User: The target is a Bet v I/Major latex protein domain-containing protein from Pentapetalae.

Target sequence: MAYETKTQAKVSVGIQTLWKALSHDMRFIVPKAFSTHVRDIQLLEGDGGLHSILLFHLSDGASERYQKERIVEFDESSCSIGLEVTEGGKLDAGFSAYTTFFKLTAAAEAETVVDIRVVYQTDTGESLISTQKTTDPTLSFLNCLEAYLRNEV

Starting nanobody, numbered sequentially along the chain: QVQLAESGGGLVQAGGSLRLSCAASGRTDSIAALGWFRQAPGKERDFVAGIDWDDGSTYYADSVKGRFTITRDNYKNTLYLQMDSLKPEDTAVYYCKGLLIGPFPWDASKVWGQGTLVTVSS

Folding the sequences together gives this model.
């Protein structure tokens, strides 16, 4: 059974800075902004754009985990990026598909509106029932990224 | 970490009832959902019932609708499965499963209990 959740966030960072952090510079910025959770993001395939595969090396201090994500949407003109989990992470937790889409719209010189859409499915024979838990982590991610980008001086 | 411990299994005659419990301990604030699965001899693990830990929405497999009731106690972090009108085909090891979601998008995992055997005799 397929599910879709949507939310919107306003981020006090200009659209060009935020876009680079979510797209071209993600694998460099995210490990720094989330150094206690993300050890590294390795580019396994592609040039960092559409169809690229990113390997997130994750740590909680006690164990190491990973999540592979493919960039399935990448549009510079609309500042849109889509990231599909292809291995590990969410797929080990009981999801059979999990894709997050971001679309950025400038609201002011130092203010961006981010439209977030999560599309997911659960494993055959299992039902996952926490649909509100798909957008809250993404909002928390953006909040922490905002704090990092505003204090990166 | 989260640990799940099931209890309440046993032998019951067809038409009877049992109540299963699943106690969660450890880092329970990461629990997004808890559910029951069952595995009959020689079969795969099948979904039985689940509950969203935040809003309490419940979900049931068609084979148990109207006969099983899933409930929770948030103070004890305990999931219950009331099984009524039991049939021999309900015989299985029943497992509690947790979906754990942390504060960031990459923080998702699952945890299983060790199972409790339910045998329904005719």
């Amino acid at each position: 059974m397929a599910y879709e959740t949507k939310t919107q966030a306003k981020v006090s960072v200009g659209i060009q800075t935020l876009w680079k952090a979510l797209s071209h510079d993600m694998r460099f910025i995210v490990p720094k902004a989330f150094s206690t959770h993300v050890r590294d993001i390795q580019l396994l395939e592609g040039d960092g754009g559409l169809h690229s595969i990113l390997l997130f090396h994750l740590s909680d201090g006690a164990s190491e985990r990973y999540q592979k994500e493919r960039i399935v949407e990448f549009d510079e003109s609309s500042c849109s990026i889509g990231l599909e989990v292809t291995e590990g992470g969410k797929l080990d937790a009981g999801f059979s598909a999990y894709t997050t889409f971001f679309k950025l719209t400038a609201a002011a010189e130092a203010e961006t509106v981010v439209d977030i859409r999560v599309v997911y499915q659960t494993d055959t024979g299992e039902s996952l029932i926490s649909t509100q838990k798909t957008t809250d982590p993404t909002l928390s991610f953006l909040n922490c990224l905002e704090a990092y980008l505003r204090n990166e001086v | 970490q989260v640990q799940l411990a099931e209890s309440g299994g046993g032998l019951v005659q067809a038409g009877g009832s049992l109540r299963l419990s699943c106690a969660a301990s450890g880092r329970t604030d990461s629990i997004a959902a808890l559910g029951w699965f069952r595995q009959a001899p020689g079969k795969e693990r099948d979904f039985v019932a689940g509950i969203d830990w935040d809003d309490g929405s419940t979900y049931y497999a068609d084979s148990v609708k109207g006969r099983f009731t899933i409930t929770r106690d948030n103070y004890k972090n305990t999931l219950y499965l009331q099984m009524d009108s039991l049939k021999p085909e309900d015989t299985a090891v029943y497992y509690c499963k947790g979906l754990l979601i942390g504060p960031f998008p990459w923080d998702a995992s699952k945890v299983w209990g060790q199972g409790t055997l339910v045998t329904v005799s005719s």

All structures are computed, and binding changes reflect how a prediction model scores each variant's interface, not measurements.

What does K110R do? In the binder's CDR3, K110 hydrogen-bonds to the backbone of target D92 and rests against D92 and A93.

Advisor: The score is essentially unchanged, so the baseline stays. Arginine keeps the hydrogen bond and the A93 contact, suggesting that either long, positive side chain serves.

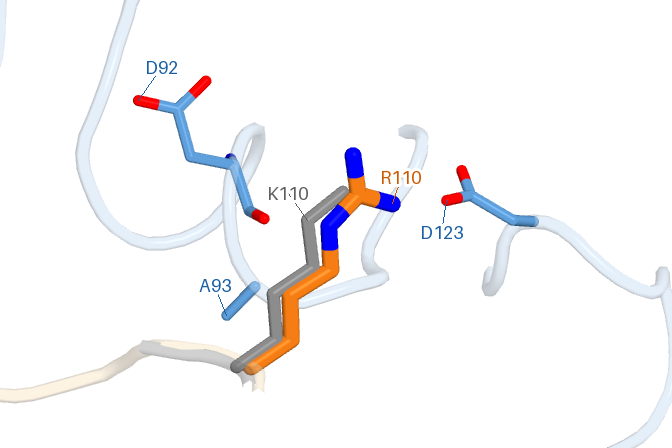
K110R near target D92, A93 and D123, with the old side chain gray, the new one orange and target residues blue. Dashes in these pictures mark polar contacts in a single prediction; the text goes by what most predictions agree on, which may be fewer bonds.

User: And K110I, replacing that same lysine?

Advisor: This design is inferior by the score, and its pose is uncertain. Isoleucine cannot donate the side-chain hydrogen bond that lysine and arginine offer, which may explain the drop.

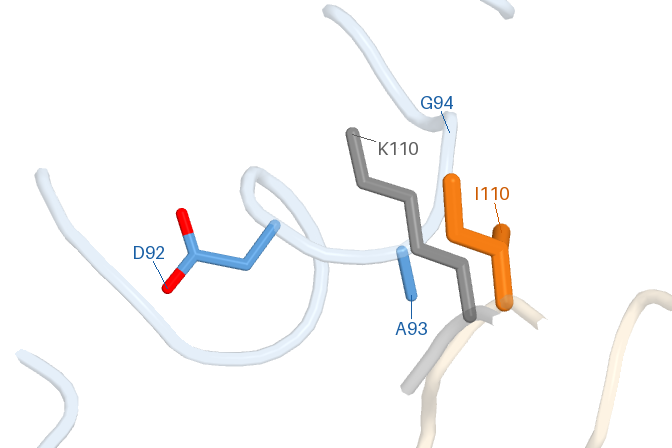
K110I with target D92, A93 and G94.

User: What about P105Q? This CDR3 proline lies against target P137 and F141, and its backbone hydrogen-bonds to K90.

Advisor: It is predicted to impair binding, and no reliable pose emerges. Proline probably both shapes the loop and suits those nonpolar neighbors better than flexible, polar glutamine.

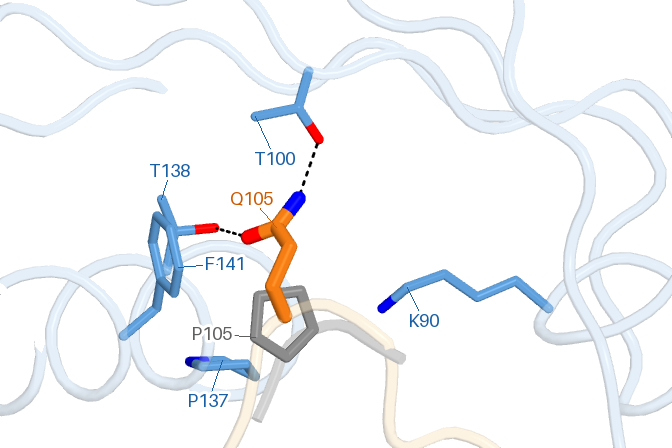
P105Q with target K90, P137 and F141.

User: In CDR2, Y59 has no consistent target contact. How does Y59M fare?

Advisor: Predicted binding is about the same, so tyrosine stays. Methionine reaches target E126 and L128, but touching them apparently adds little.

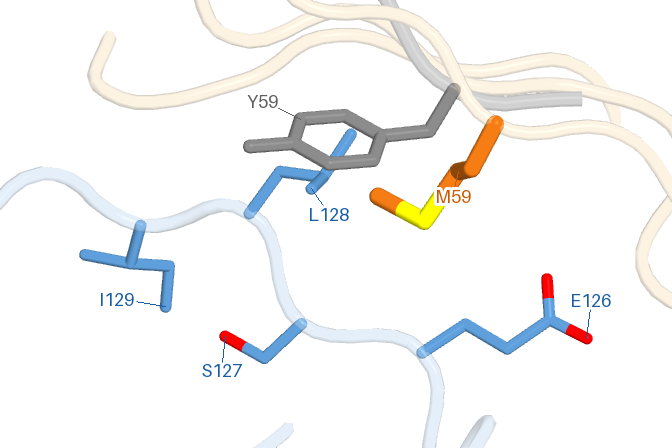
Y59M beside target E126 through I129.

User: P103 in CDR3 only grazes target P137 and S140. What happens with P103K?

Advisor: The design is superior by the score and becomes the baseline. K103 contacts S140 and hydrogen-bonds to it through its backbone, while binder Y59 settles against target L128. Removing proline frees a backbone NH and relaxes the loop, which may matter more than the charge.

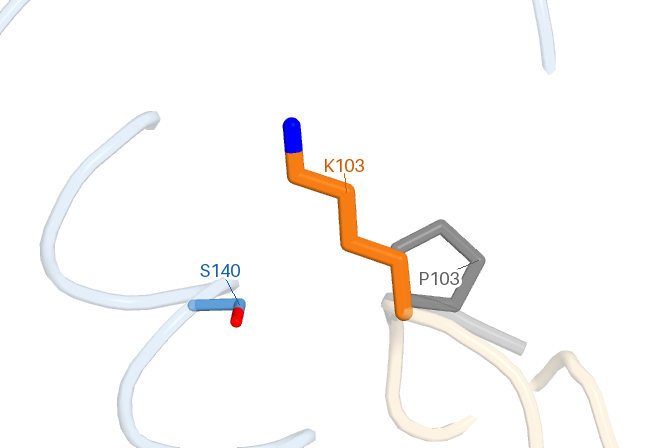
P103K beside target S140.

User: A32 in CDR1 sits against target K133. What does A32E do?

Advisor: It is predicted to impair binding severely. Glutamate forms a salt bridge with K133, but binder L99 loses target F95 and binder I101 loses K133. The larger side chain seems to disturb CDR3 packing, outweighing the charge pair.

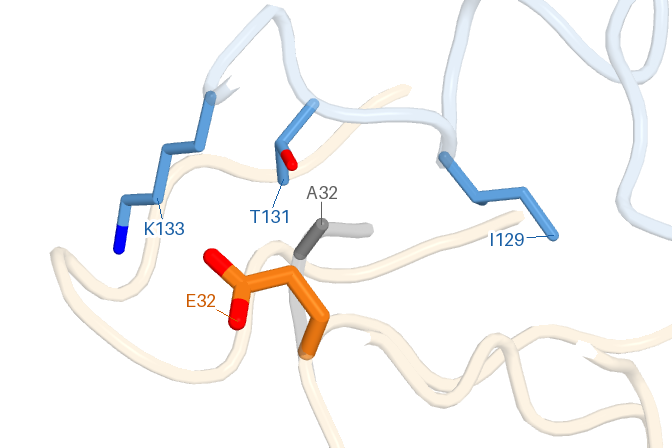
A32E with target I129, T131 and K133.

User: And A32W, at the same K133 contact?

Advisor: By the score, it is far inferior. Tryptophan still touches K133, but the same L99 and I101 contacts disappear despite new ones elsewhere. Crowding is again the likely cause.

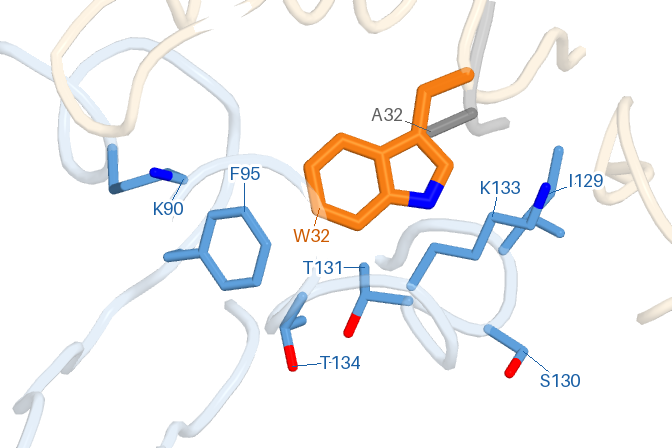
A32W with target F95, I129 and K133.

User: How does A32L compare with that alanine?

Advisor: It is inferior too, though less drastically. Leucine touches target S130 and K133 and spares those L99 and I101 contacts, but binder K103 no longer packs against S140. All three replacements suggest limited room, so alanine stays.

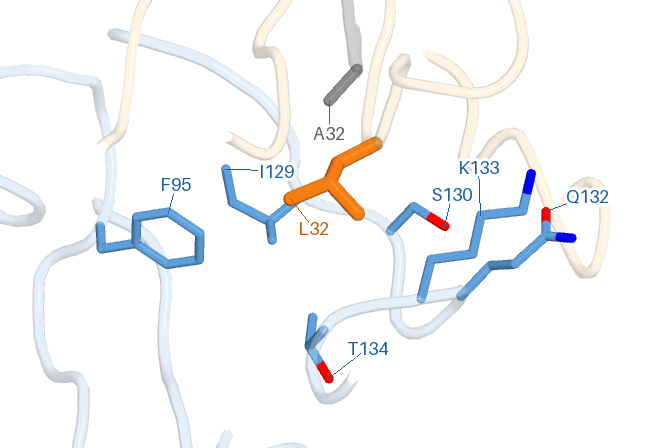
A32L with target F95, S130 and K133.

User: D52 in CDR2 contacts target L128 and hydrogen-bonds to the S130 backbone. What about D52N?

Advisor: This edit is predicted to improve binding and joins P103K in the baseline. Asparagine keeps the L128 contact and hydrogen-bonds to that residue's backbone instead, while binder L99 gains target G94. A neutral amide, able to donate and accept hydrogen bonds, may suit this loop better than a negative charge.

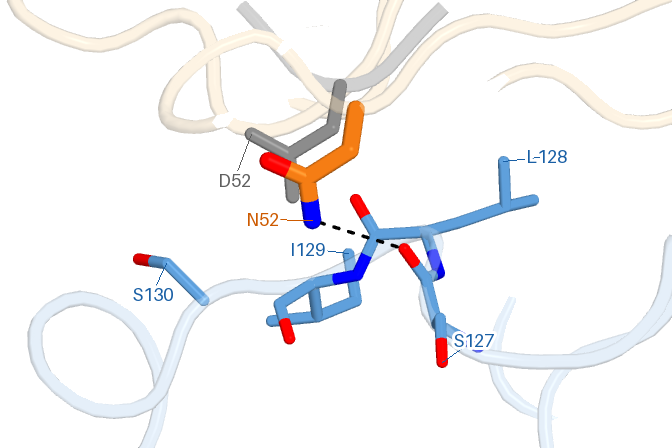
D52N beside target S127 through S130.

User: I101 in CDR3 nestles against target F95, K133 and P137. How does I101D do?

Advisor: The design is greatly inferior by the score, with no dependable pose. Aspartate probably gives up hydrophobic packing and puts a charge in a largely nonpolar spot, even with K133 nearby.

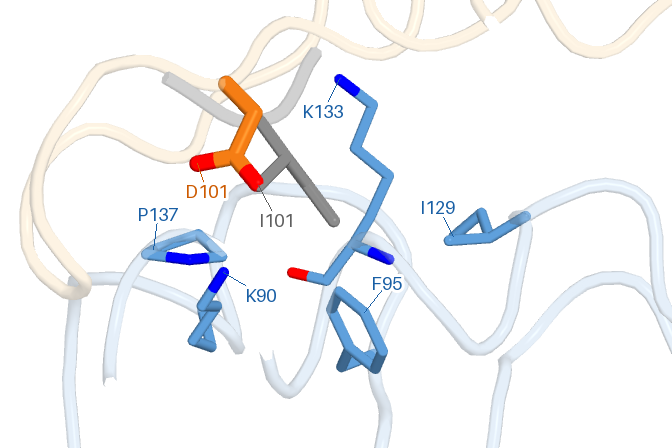
I101D with target F95, K133 and P137.

User: F104 in CDR3 touches target F34, H37, S140, F141 and C144. What follows from F104P?

Advisor: The model predicts sharply impaired binding and cannot place the binder confidently. Proline likely leaves the aromatic ring's pocket unfilled and may also distort the loop.

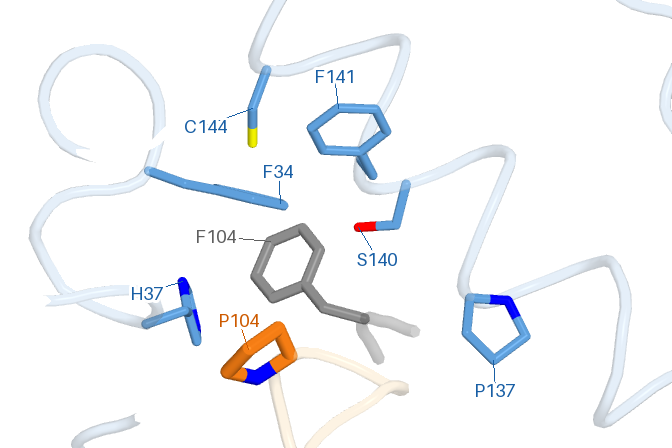
F104P with target F34, H37, F141 and C144.

User: And D29L? This CDR1 aspartate hydrogen-bonds through its backbone to target K133.

Advisor: The score hardly moves, and the baseline stands. Leucine only brushes K133, while binder D54 forms a salt bridge with it, possibly offsetting the lost hydrogen bond.

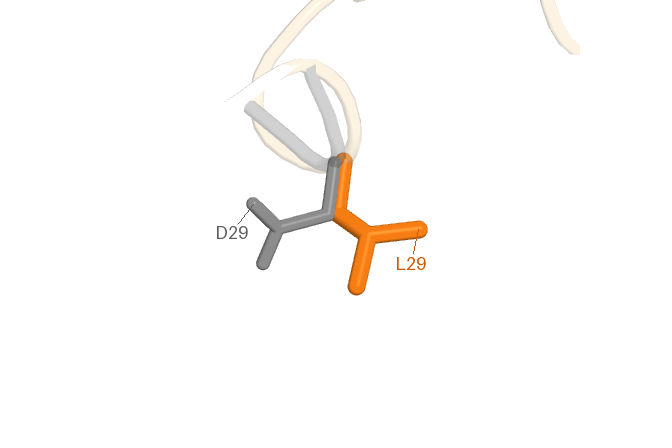
D29L, with no target residue close enough to be drawn.

User: A33 in CDR1 makes only glancing contact with target I129. What does A33S do?

Advisor: It is superior by the score and enters the baseline. Serine contacts target L128, binder N52 switches its hydrogen bond from L128 to S130, and binder D54 pairs with K133 as D29 lets go. The gain may come from this local rearrangement, since serine shows no hydrogen bond of its own to the target.

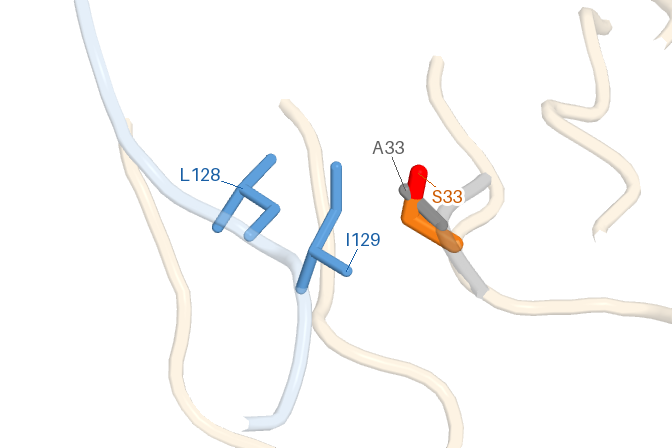
A33S with target L128 and I129.

User: S109 in CDR3 scarcely reaches target A93. How about S109I?

Advisor: Binding is predicted to be impaired, so serine stays. Isoleucine gains a contact with target R65, and the contacts do not explain the decline.

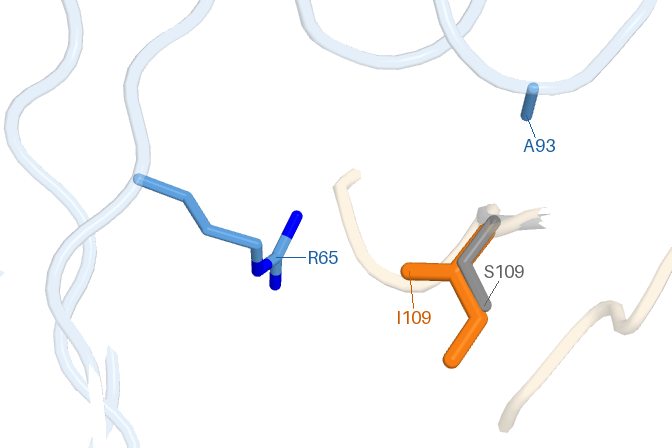
S109I with target R65 and A93.

User: What about F104V, where phenylalanine meets target F34, H37, S140, F141 and C144?

Advisor: This design is inferior by the score. Valine retains only H37, and the contacts gained with A33S are lost. As with proline, the side chain appears too small for the pocket.

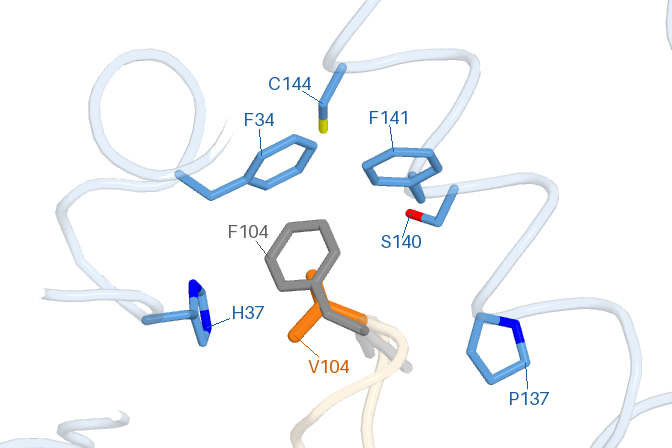
F104V with target F34, H37, F141 and C144.

User: Which design is best overall?

Advisor: The one combining P103K, D52N and A33S. It is far superior to the start by the score, and its interface is confidently predicted.

Its sequence: QVQLAESGGGLVQAGGSLRLSCAASGRTDSIASLGWFRQAPGKERDFVAGINWDDGSTYYADSVKGRFTITRDNYKNTLYLQMDSLKPEDTAVYYCKGLLIGKFPWDASKVWGQGTLVTVSS

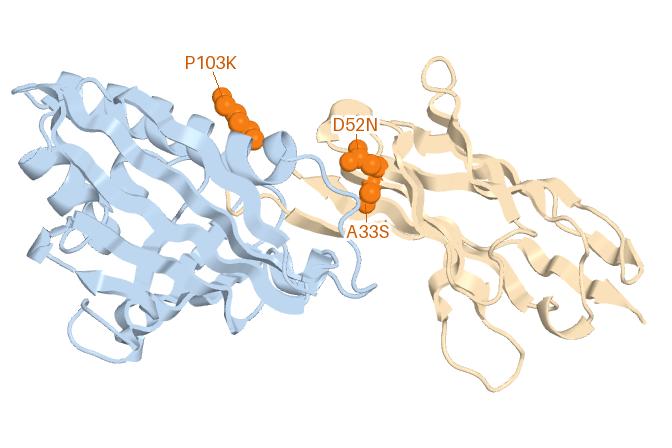
The final complex, with the target pale blue, the binder pale orange and side chains that differ from the start as orange spheres.

User: What does this target want from a binder?

Advisor: The predictions favor a largely hydrophobic CDR3: a large aromatic at 104 against target F34, H37, F141 and C144, proline at 105 against P137 and F141, and a nonpolar side chain at 101 beside F95. Binder L99 and W106 extend this packing, and D107 pairs with target R65, though none of the three is tested by an edit.

Around that core, they favor lysine or arginine at 110 near target D92, and lysine over proline at 103 for a backbone hydrogen bond to S140. Along target L128 to K133, they prefer alanine at 32, serine at 33 and asparagine at 52. Positions 29 and 59 tolerate the replacements tried.

The changes to avoid are enlarging 32, shrinking 104, putting aspartate at 101 or glutamine at 105, and placing isoleucine at 109 or 110. A new contact, even a salt bridge, may not pay off in predicted binding if it disturbs the existing packing.